# Mutating a minibinder against a Thalassospira MarR-family regulator

Target, a DNA-binding transcriptional regulator: MKSEKSEFDLHRFLPFLMHHASEKVSLGFRDIYRDRYRMTRSEWRVLATLGQYGALTATEIVTHTGLHKTKVSRAVFSIEQRRWLRRAQNENDRRVHRLELTSQGQSAFQSLCEAGVAYDKKVRDFLGDADFKRLSDLLTKLNDL

Starting minibinder, 89 residues: MSVLGAIIALIILIYEMYLVLMDAIEKGSKNYEEEFNRVFEKAYSVYLSLQEEAARTGDKKLKRTTDKLGRIFFRFVTQLNEYHEKLQN

Here is the predicted structure of the unmutated complex.
């Protein structure tokens, strides 16, 4: 090169690259829960939160997911209509209900967890084991910035 | 609010959600979700109160009625989700 061109390129800027890669990978998994159960992303996030943490109030679900209260309410209502969660009254405040997965809901969560493992394997096969491990290590290292 | 009044209110609110959704579909509008959510919150609050009353009293008729209305309510929530998906294609 006759002179060094030290220019900012947005498409090679790491936050931009990571955002687009994350979107692409996330869409692949969305197709699985959408096609299998006709679930929305909000419904999956609420289901997974209840599966991961056990019984929670609606407020705790909002905190864990970062979803707007109405999106949580809609997701909870839909999951309940599938018979995948139930309400239990808090004995100290009857207006506060804990929401928990039924055995059917737990099975659906487990089914999607298994699909997630399989999906991760597809991503691993696409990248190759060495590159997948290196990427995972580098992403984990970035959490320390 | 009486139990009968709550049942009537829920029917009216479910119908209002239906009208909001149908108007959005007819016009191809992207500006419908706020109104749908506003009506949803009112309907959901009434629905939960009827569920709690049925559980408190053991009233099987009220439980059956509330469950039926919940199914209709769920149908329109599902239709909203499908409309959202259609707009993304």
């Amino acid at each position: 090169m006759k002179s060094e061109k030290s220019e900012f390129d947005l498409h090679r800027f790491l936050p931009f690259l990571m955002h687009h890669a994350s979107e692409k990978v996330s869409l692949g998994f969305r197709d699985i829960y959408r096609d299998r159960y006709r679930m929305t992303r909000s419904e999956w996030r609420v289901l997974a939160t209840l599966g991961q943490y056990g019984a929670l109030t609606a407020t705790e679900i909002v905190t864990h997911t970062g979803l707007h209260k109405t999106k949580v309410s809609r997701a909870v209502f839909s999951i309940e209509q599938r018979r995948w969660l139930r309400r239990a009254q808090n004995e100290n405040d009857r207006r506060v209900h804990r929401l928990e997965l039924t055995s059917q809901g737990q099975s659906a969560f487990q089914s999607l967890c298994e699909a997630g493992v399989a999906y991760d394997k597809k991503v691993r096969d696409f990248l190759g084991d060495a590159d997948f491990k290196r990427l995972s290590d580098l992403l984990t290292k970035l959490n320390d910035l | 609010m009486s139990v009968l009044g709550a049942i009537i209110a829920l029917i009216i609110l479910i119908y209002e959600m239906y009208l909001v959704l149908m108007d959005a579909i007819e016009k191809g509008s992207k500006n419908y979700e706020e109104e749908f959510n506003r009506v949803f919150e009112k309907a959901y609050s009434v629905y939960l109160s009827l569920q709690e009353e049925a559980a408190r009293t053991g009233d099987k008729k009220l439980k059956r009625t509330t469950d039926k209305l919940g199914r209709i309510f769920f149908r329109f929530v599902t239709q909203l989700n499908e409309y959202h998906e259609k707009l993304q294609n």

Binder helices 2 and 3 lie against a target helix bearing T70, S73, R74, F77, S78 and Q81. Target R34, R38, T40 and R87 flank it, so the site is an aromatic ring in polar, positively charged surroundings. All structures and binding outcomes here come from computation, not measurement.

Each mutant is made from the current lead, initially the starting design. Residues belong to the binder unless labelled as the target's.

## F73Y and F74L

On helix 3, F73 rests against target F77, and F74 covers target F77, S78 and Q81. The predicted verdict on F73Y/F74L is a severely impaired binder. No reliable bound arrangement emerges, so contacts cannot explain the result. The added hydroxyl, the lost ring or both may be responsible.

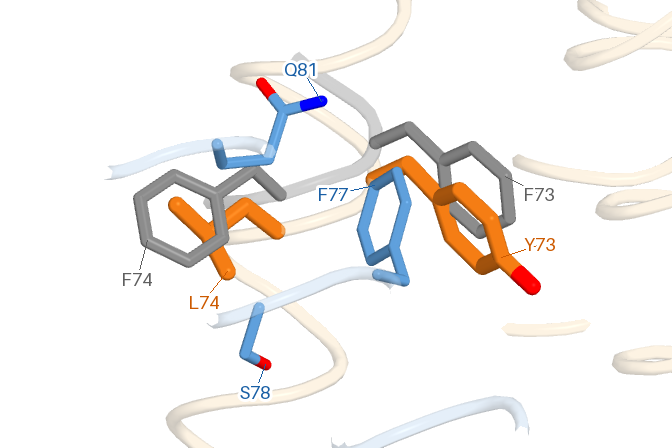
F74L and F73Y beside target F77, S78 and Q81, with old side chains gray, new ones orange and target residues blue. Only one of the repeated predictions is pictured each time, with dashes for its possible hydrogen bonds; only those that persist from model to model count as bonds in the text.

## Y44S and N81L

Y44, on helix 2, lies against target S73 and F77 and hydrogen-bonds to target R87. N81, on helix 3, touches target T40 and hydrogen-bonds to target R74. The Y44S/N81L mutant should bind far less avidly than the current lead. It cannot be placed with confidence, plausibly because serine lacks tyrosine's reach and leucine's side chain cannot hydrogen-bond.

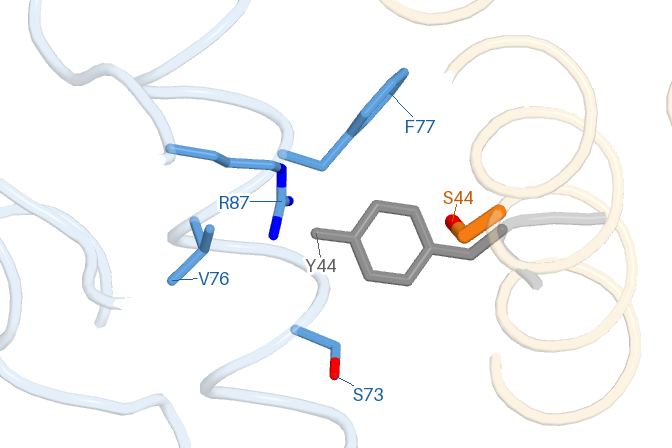
Y44S, laid onto the earlier design's pose, with target S73, V76, F77 and R87.

## E52D and F73A

E52, on helix 2, grazes target H97, while F73 meets target F77. The complex with the E52D/F73A mutant is predicted to be much tighter, and this mutant becomes the current lead. D52 hydrogen-bonds to target H97 and A73 still contacts target F77, although E82 loses its salt bridge to target R38. A smaller residue may let the target's ring seat better, but the two mutations are not separated here.

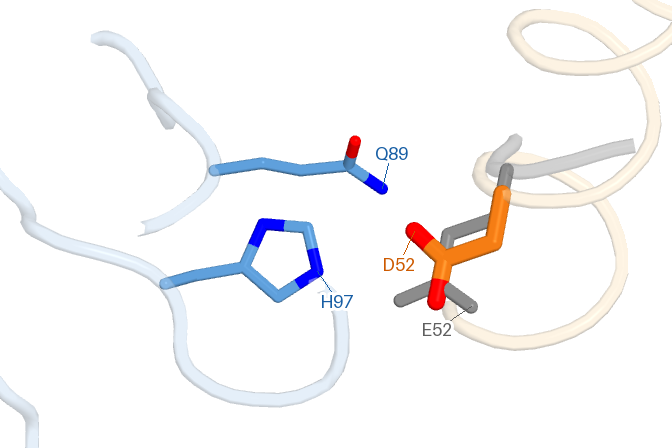
E52D with target Q89 and H97.

## N37L and L48Q

On helix 2, N37 touches target T70 and hydrogen-bonds to target R74, while L48 leans on target R87. If N37L and L48Q are made, binding is likely to be far poorer. L37 only packs against target R74, and Q48 hardly reaches target R87. Hydrogen bonds from E41 to target T70 and from N81 to target R74 also disappear, and R71 approaches the like-charged target R83. A polar network appears to unravel.

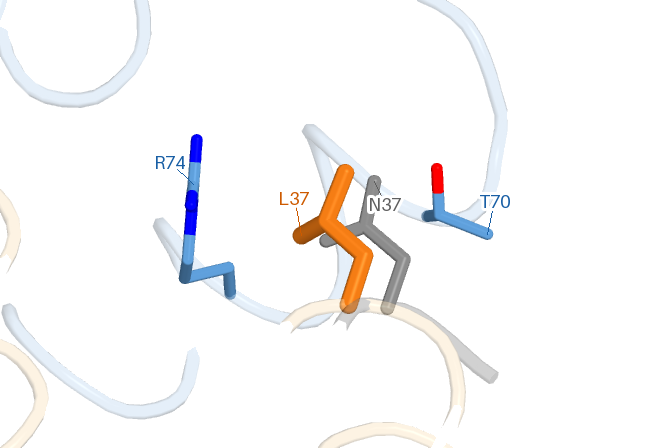
N37L with target T70 and R74.

## F40E and Y44V

F40, on helix 2, spans target S73, R74 and F77, and Y44 contacts target S73, F77 and R87. Versus the current lead, the F40E/Y44V mutant is probably much the weaker binder. Its position on the target is uncertain. Removing both rings presumably strips away packing surface, and glutamate would be costly to bury.

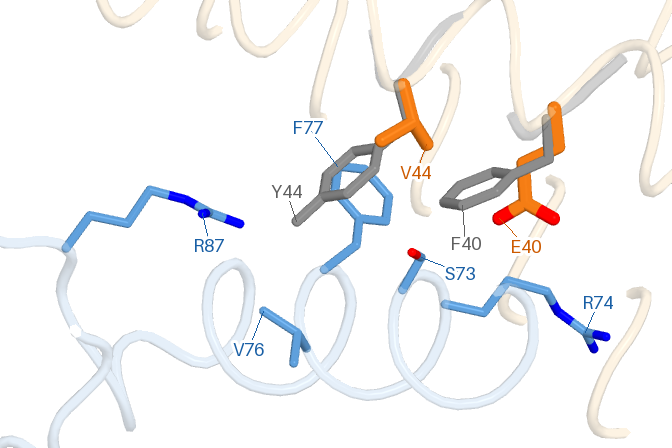
Y44V and F40E, laid onto the earlier design's pose, with target S73, R74, F77 and R87.

## F74Y and L80E

F74 covers target F77, S78 and Q81, while L80, further along helix 3, only brushes target R74. On evaluation, F74Y/L80E is predicted to bind more strongly, and it becomes the current lead. Y74 keeps the same partners, and E80 forms a salt bridge with target R74 as E33 loses its own. Both changes plausibly suit the polar surroundings, though neither is tested alone.

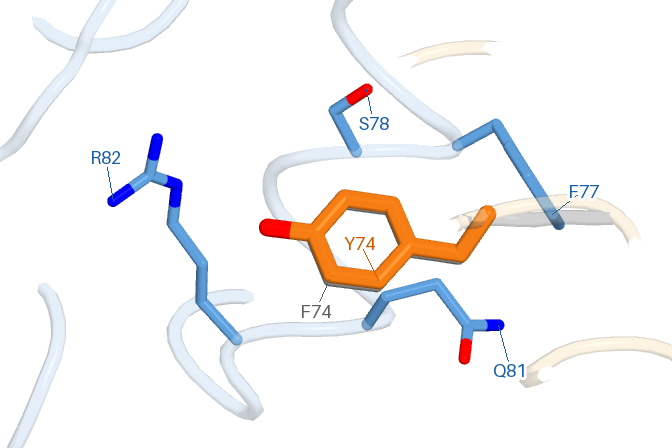
F74Y with target F77, S78, Q81 and R82.

## E80P and E85I

On helix 3, E80 and E85 form salt bridges with target R74 and R34, respectively. For E80P/E85I, the computed verdict is a greatly impaired binder. Neither new residue holds a contact, and N81 lets go of target T40 and R74, although T78 now meets target S78. Beyond the lost charges, proline probably distorts the helix because it cannot donate a backbone hydrogen bond.

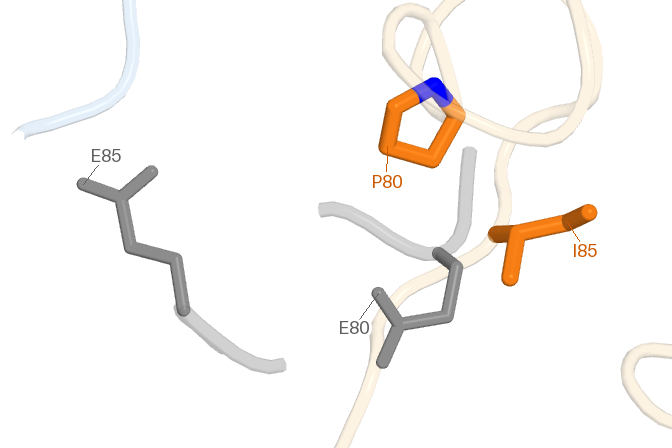
E85I and E80P, with the old binder laid onto the new pose.

## D52N and E85Q

D52 hydrogen-bonds to target H97, and E85 pairs with target R34. The D52N/E85Q mutant should bind about as well as the current lead, which is retained. N52 now only skims target H97, and Q85 skims target R30. Both lost interactions seem dispensable, perhaps because water competes for them.

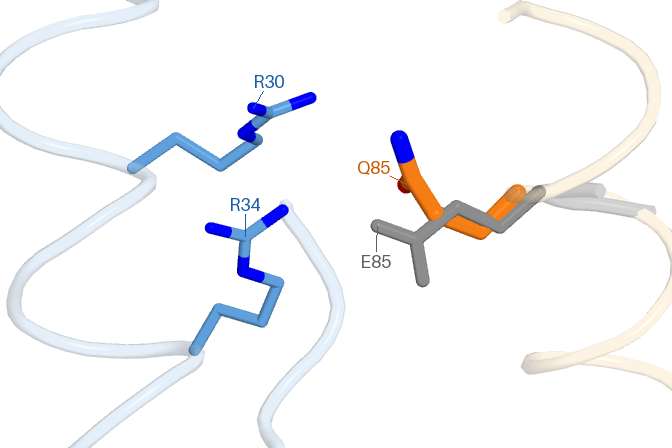
E85Q with target R30 and R34.

## D52E and E82Y

D52 bonds to target H97, while E82, on helix 3, has marginal contact with target R38. The D52E/E82Y complex is modelled as about equally tight, so the current lead stays. E52 grazes target Q89 and R94, and Y82 finds no lasting partner. Restoring glutamate at little apparent cost hints that F73A mattered more in the earlier gain, without proving it.

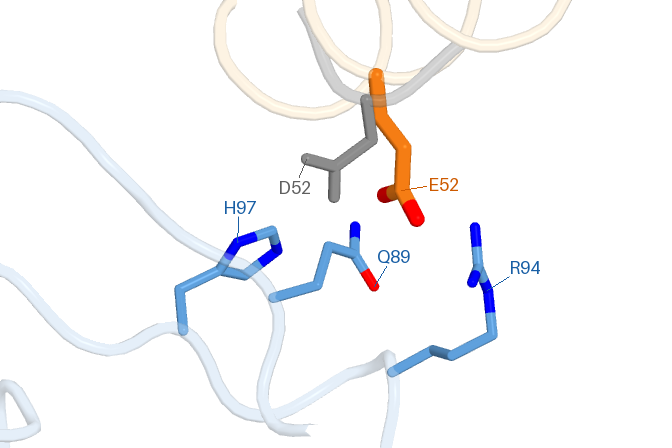
D52E with target Q89, R94 and H97.

## E41L and V46I

On helix 2, E41 touches and hydrogen-bonds to target T70, while V46 has no stable target contact. With E41L and V46I, binding is likely to be comparable, and neither is carried forward. L41 still rests on target T70, and I46 stays out of the interface. The hydrogen bond seems either minor or offset by leucine's packing.

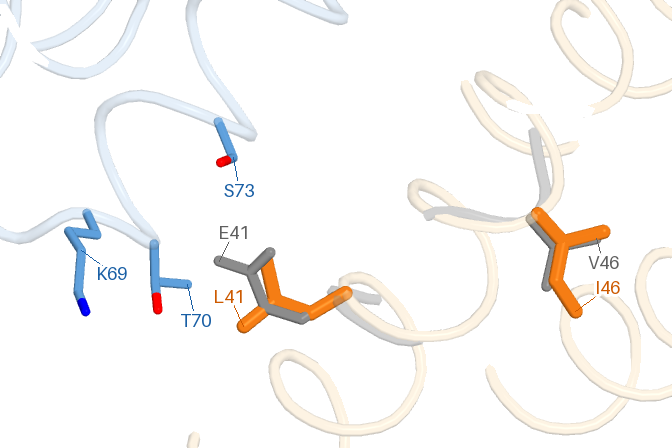
E41L and V46I with target K69, T70 and S73.

## R71D and E80D

R71, on helix 3, lightly touches target Q81, and E80 pairs with target R74. Against the current lead, R71D/E80D is expected to be the weaker binder. Both contacts survive, so they do not explain the decline. One possibility is that aspartate supports a helix less well than either original residue.

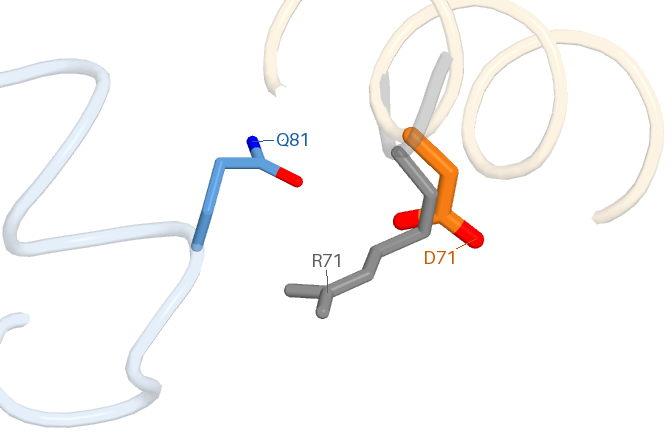
R71D with target Q81.

## E82N and E85Q

E82 brushes target R38, and E85 makes its salt bridge with target R34. The E82N/E85Q mutant is computed to bind about as strongly as the current lead, which remains in place. N82 still brushes target R38, while Q85 makes only glancing contact with target R30 and R34. Negative charge at this end of helix 3 again appears optional.

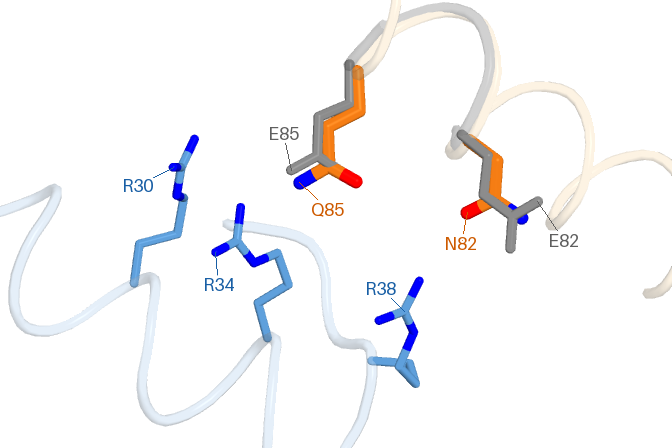
E85Q and E82N with target R30, R34 and R38.

## Y74L and N81W

Y74 lies across target F77, S78 and Q81, while N81 touches target T40 and bonds to target R74. The predicted verdict on Y74L/N81W is an impaired binder. L74 keeps the same partners. W81 rests against target R34 and T40 without the hydrogen bond, and V77 loses contact with target F77. Tryptophan's bulk may shift helix 3, though leucine could also contribute.

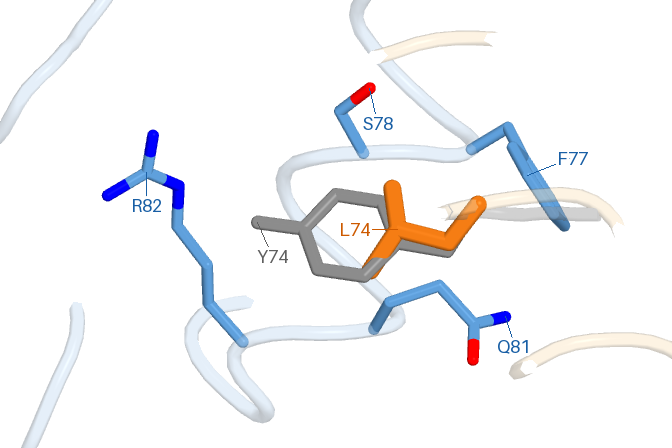
Y74L with target F77, S78, Q81 and R82.

## D52Q and G70M

D52 bonds to target H97, and G70, on helix 3, just reaches target F77 and Q81. The D52Q/G70M mutant should bind less avidly than the current lead. Q52 holds no contact. M70 presses on target F77, while Y47 and A73 lose that ring and Y47 loses its hydrogen bond to target Q81. Since other replacements at 52 are tolerated, crowding by methionine is the likelier cause.

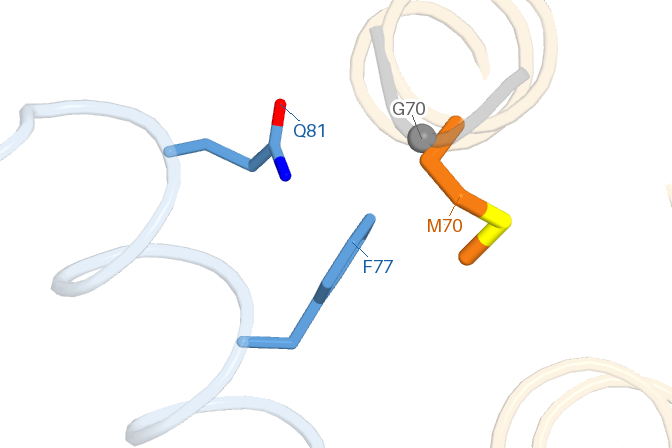
G70M with target F77 and Q81.

## N37Y and E41Q

N37 and E41 both touch target T70, and they hydrogen-bond to target R74 and T70, respectively. If N37Y and E41Q are made, binding is predicted to be poorer. Y37 lies against target T70 and R74, and Q41 against target T70, but both hydrogen bonds are gone. Because E41L gives up its bond without evident cost, suspicion falls mainly on position 37.

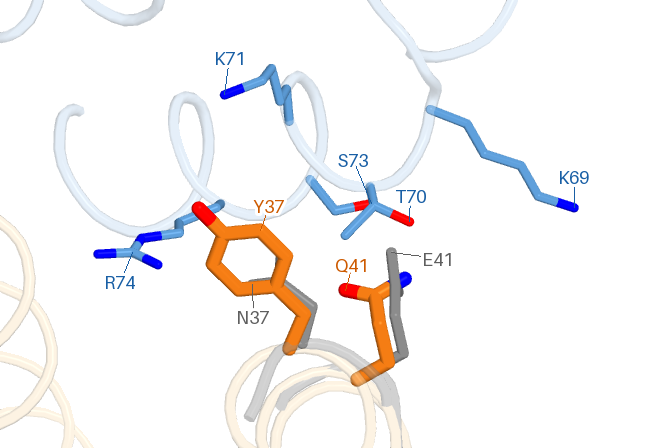
N37Y and E41Q with target K69, T70, K71, S73 and R74.

## G70D and A73S

G70 grazes target F77 and Q81, and A73 sits against target F77. Versus the current lead, G70D/A73S is probably the weaker binder in the model. D70 moves onto target F77, S73 scarcely touches it, and Y47 again loses target F77 and Q81. Two very different side chains at 70 accompany the same displacement, which suggests a lack of room, though serine's polarity may also hurt.

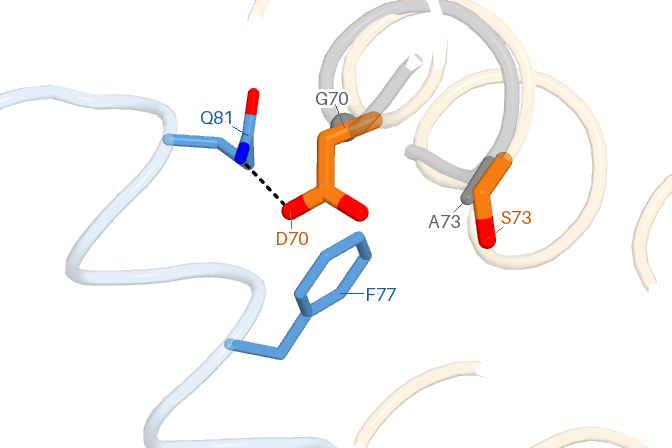
G70D and A73S with target F77 and Q81.

## Y74Q and T78Q

Y74 covers target F77, S78 and Q81, while T78, a helical turn away, has no consistent partner. The Y74Q/T78Q mutant is predicted to bind about as strongly as the current lead and does not replace it. Q74 keeps the packing and adds a hydrogen bond to target S78. Q78 touches target R38 and bonds to its backbone, and E85 gains a salt bridge with target R30. These polar contacts may compensate for the lost ring.

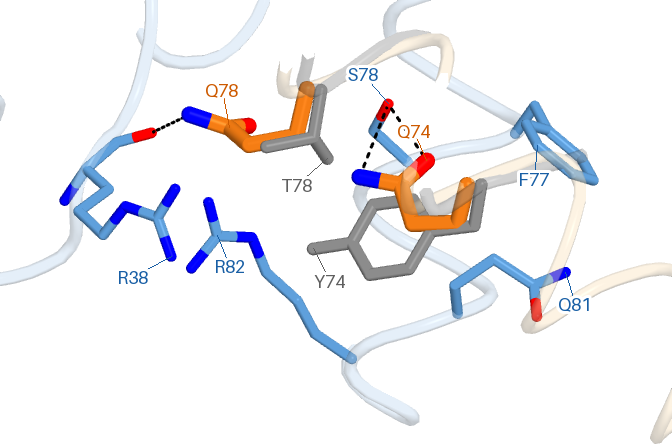
Y74Q and T78Q with target R38, F77, S78, Q81 and R82.

## The design carrying E52D, F73A, F74Y and L80E

The best design overall, predicted to bind far better than the start: MSVLGAIIALIILIYEMYLVLMDAIEKGSKNYEEEFNRVFEKAYSVYLSLQDEAARTGDKKLKRTTDKLGRIAYRFVTQENEYHEKLQN

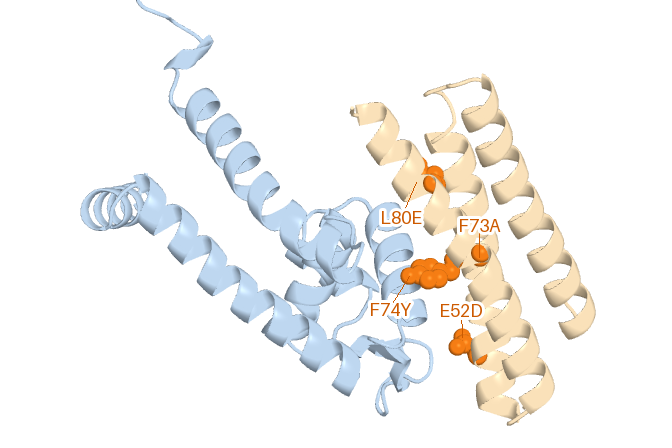
The whole final complex, with the target pale blue, the binder pale orange and side chains that differ from the start as orange spheres.

## What this target wants from a binder

The predictions favor a snug enclosure around target F77, built from aromatic F40, Y44 and Y47, compact A73 and V77, and glycine at 70 to leave room. Tyrosine suits position 74, although glutamine serves comparably alongside T78Q.

Around target R74, they favor polar partners, with hydrogen-bonding asparagines at 37 and 81 and a salt-bridging glutamate at 80. The acids at 41, 52, 82 and 85 appear replaceable, so not every modelled hydrogen bond or salt bridge adds strength.

Because mutations come in pairs, single-position advice is an inference. The predictions argue against removing the rings at 40 and 44, adding a side chain at 70, placing large nonpolar or aromatic residues at 37, 73 or 81, and putting proline into helix 3.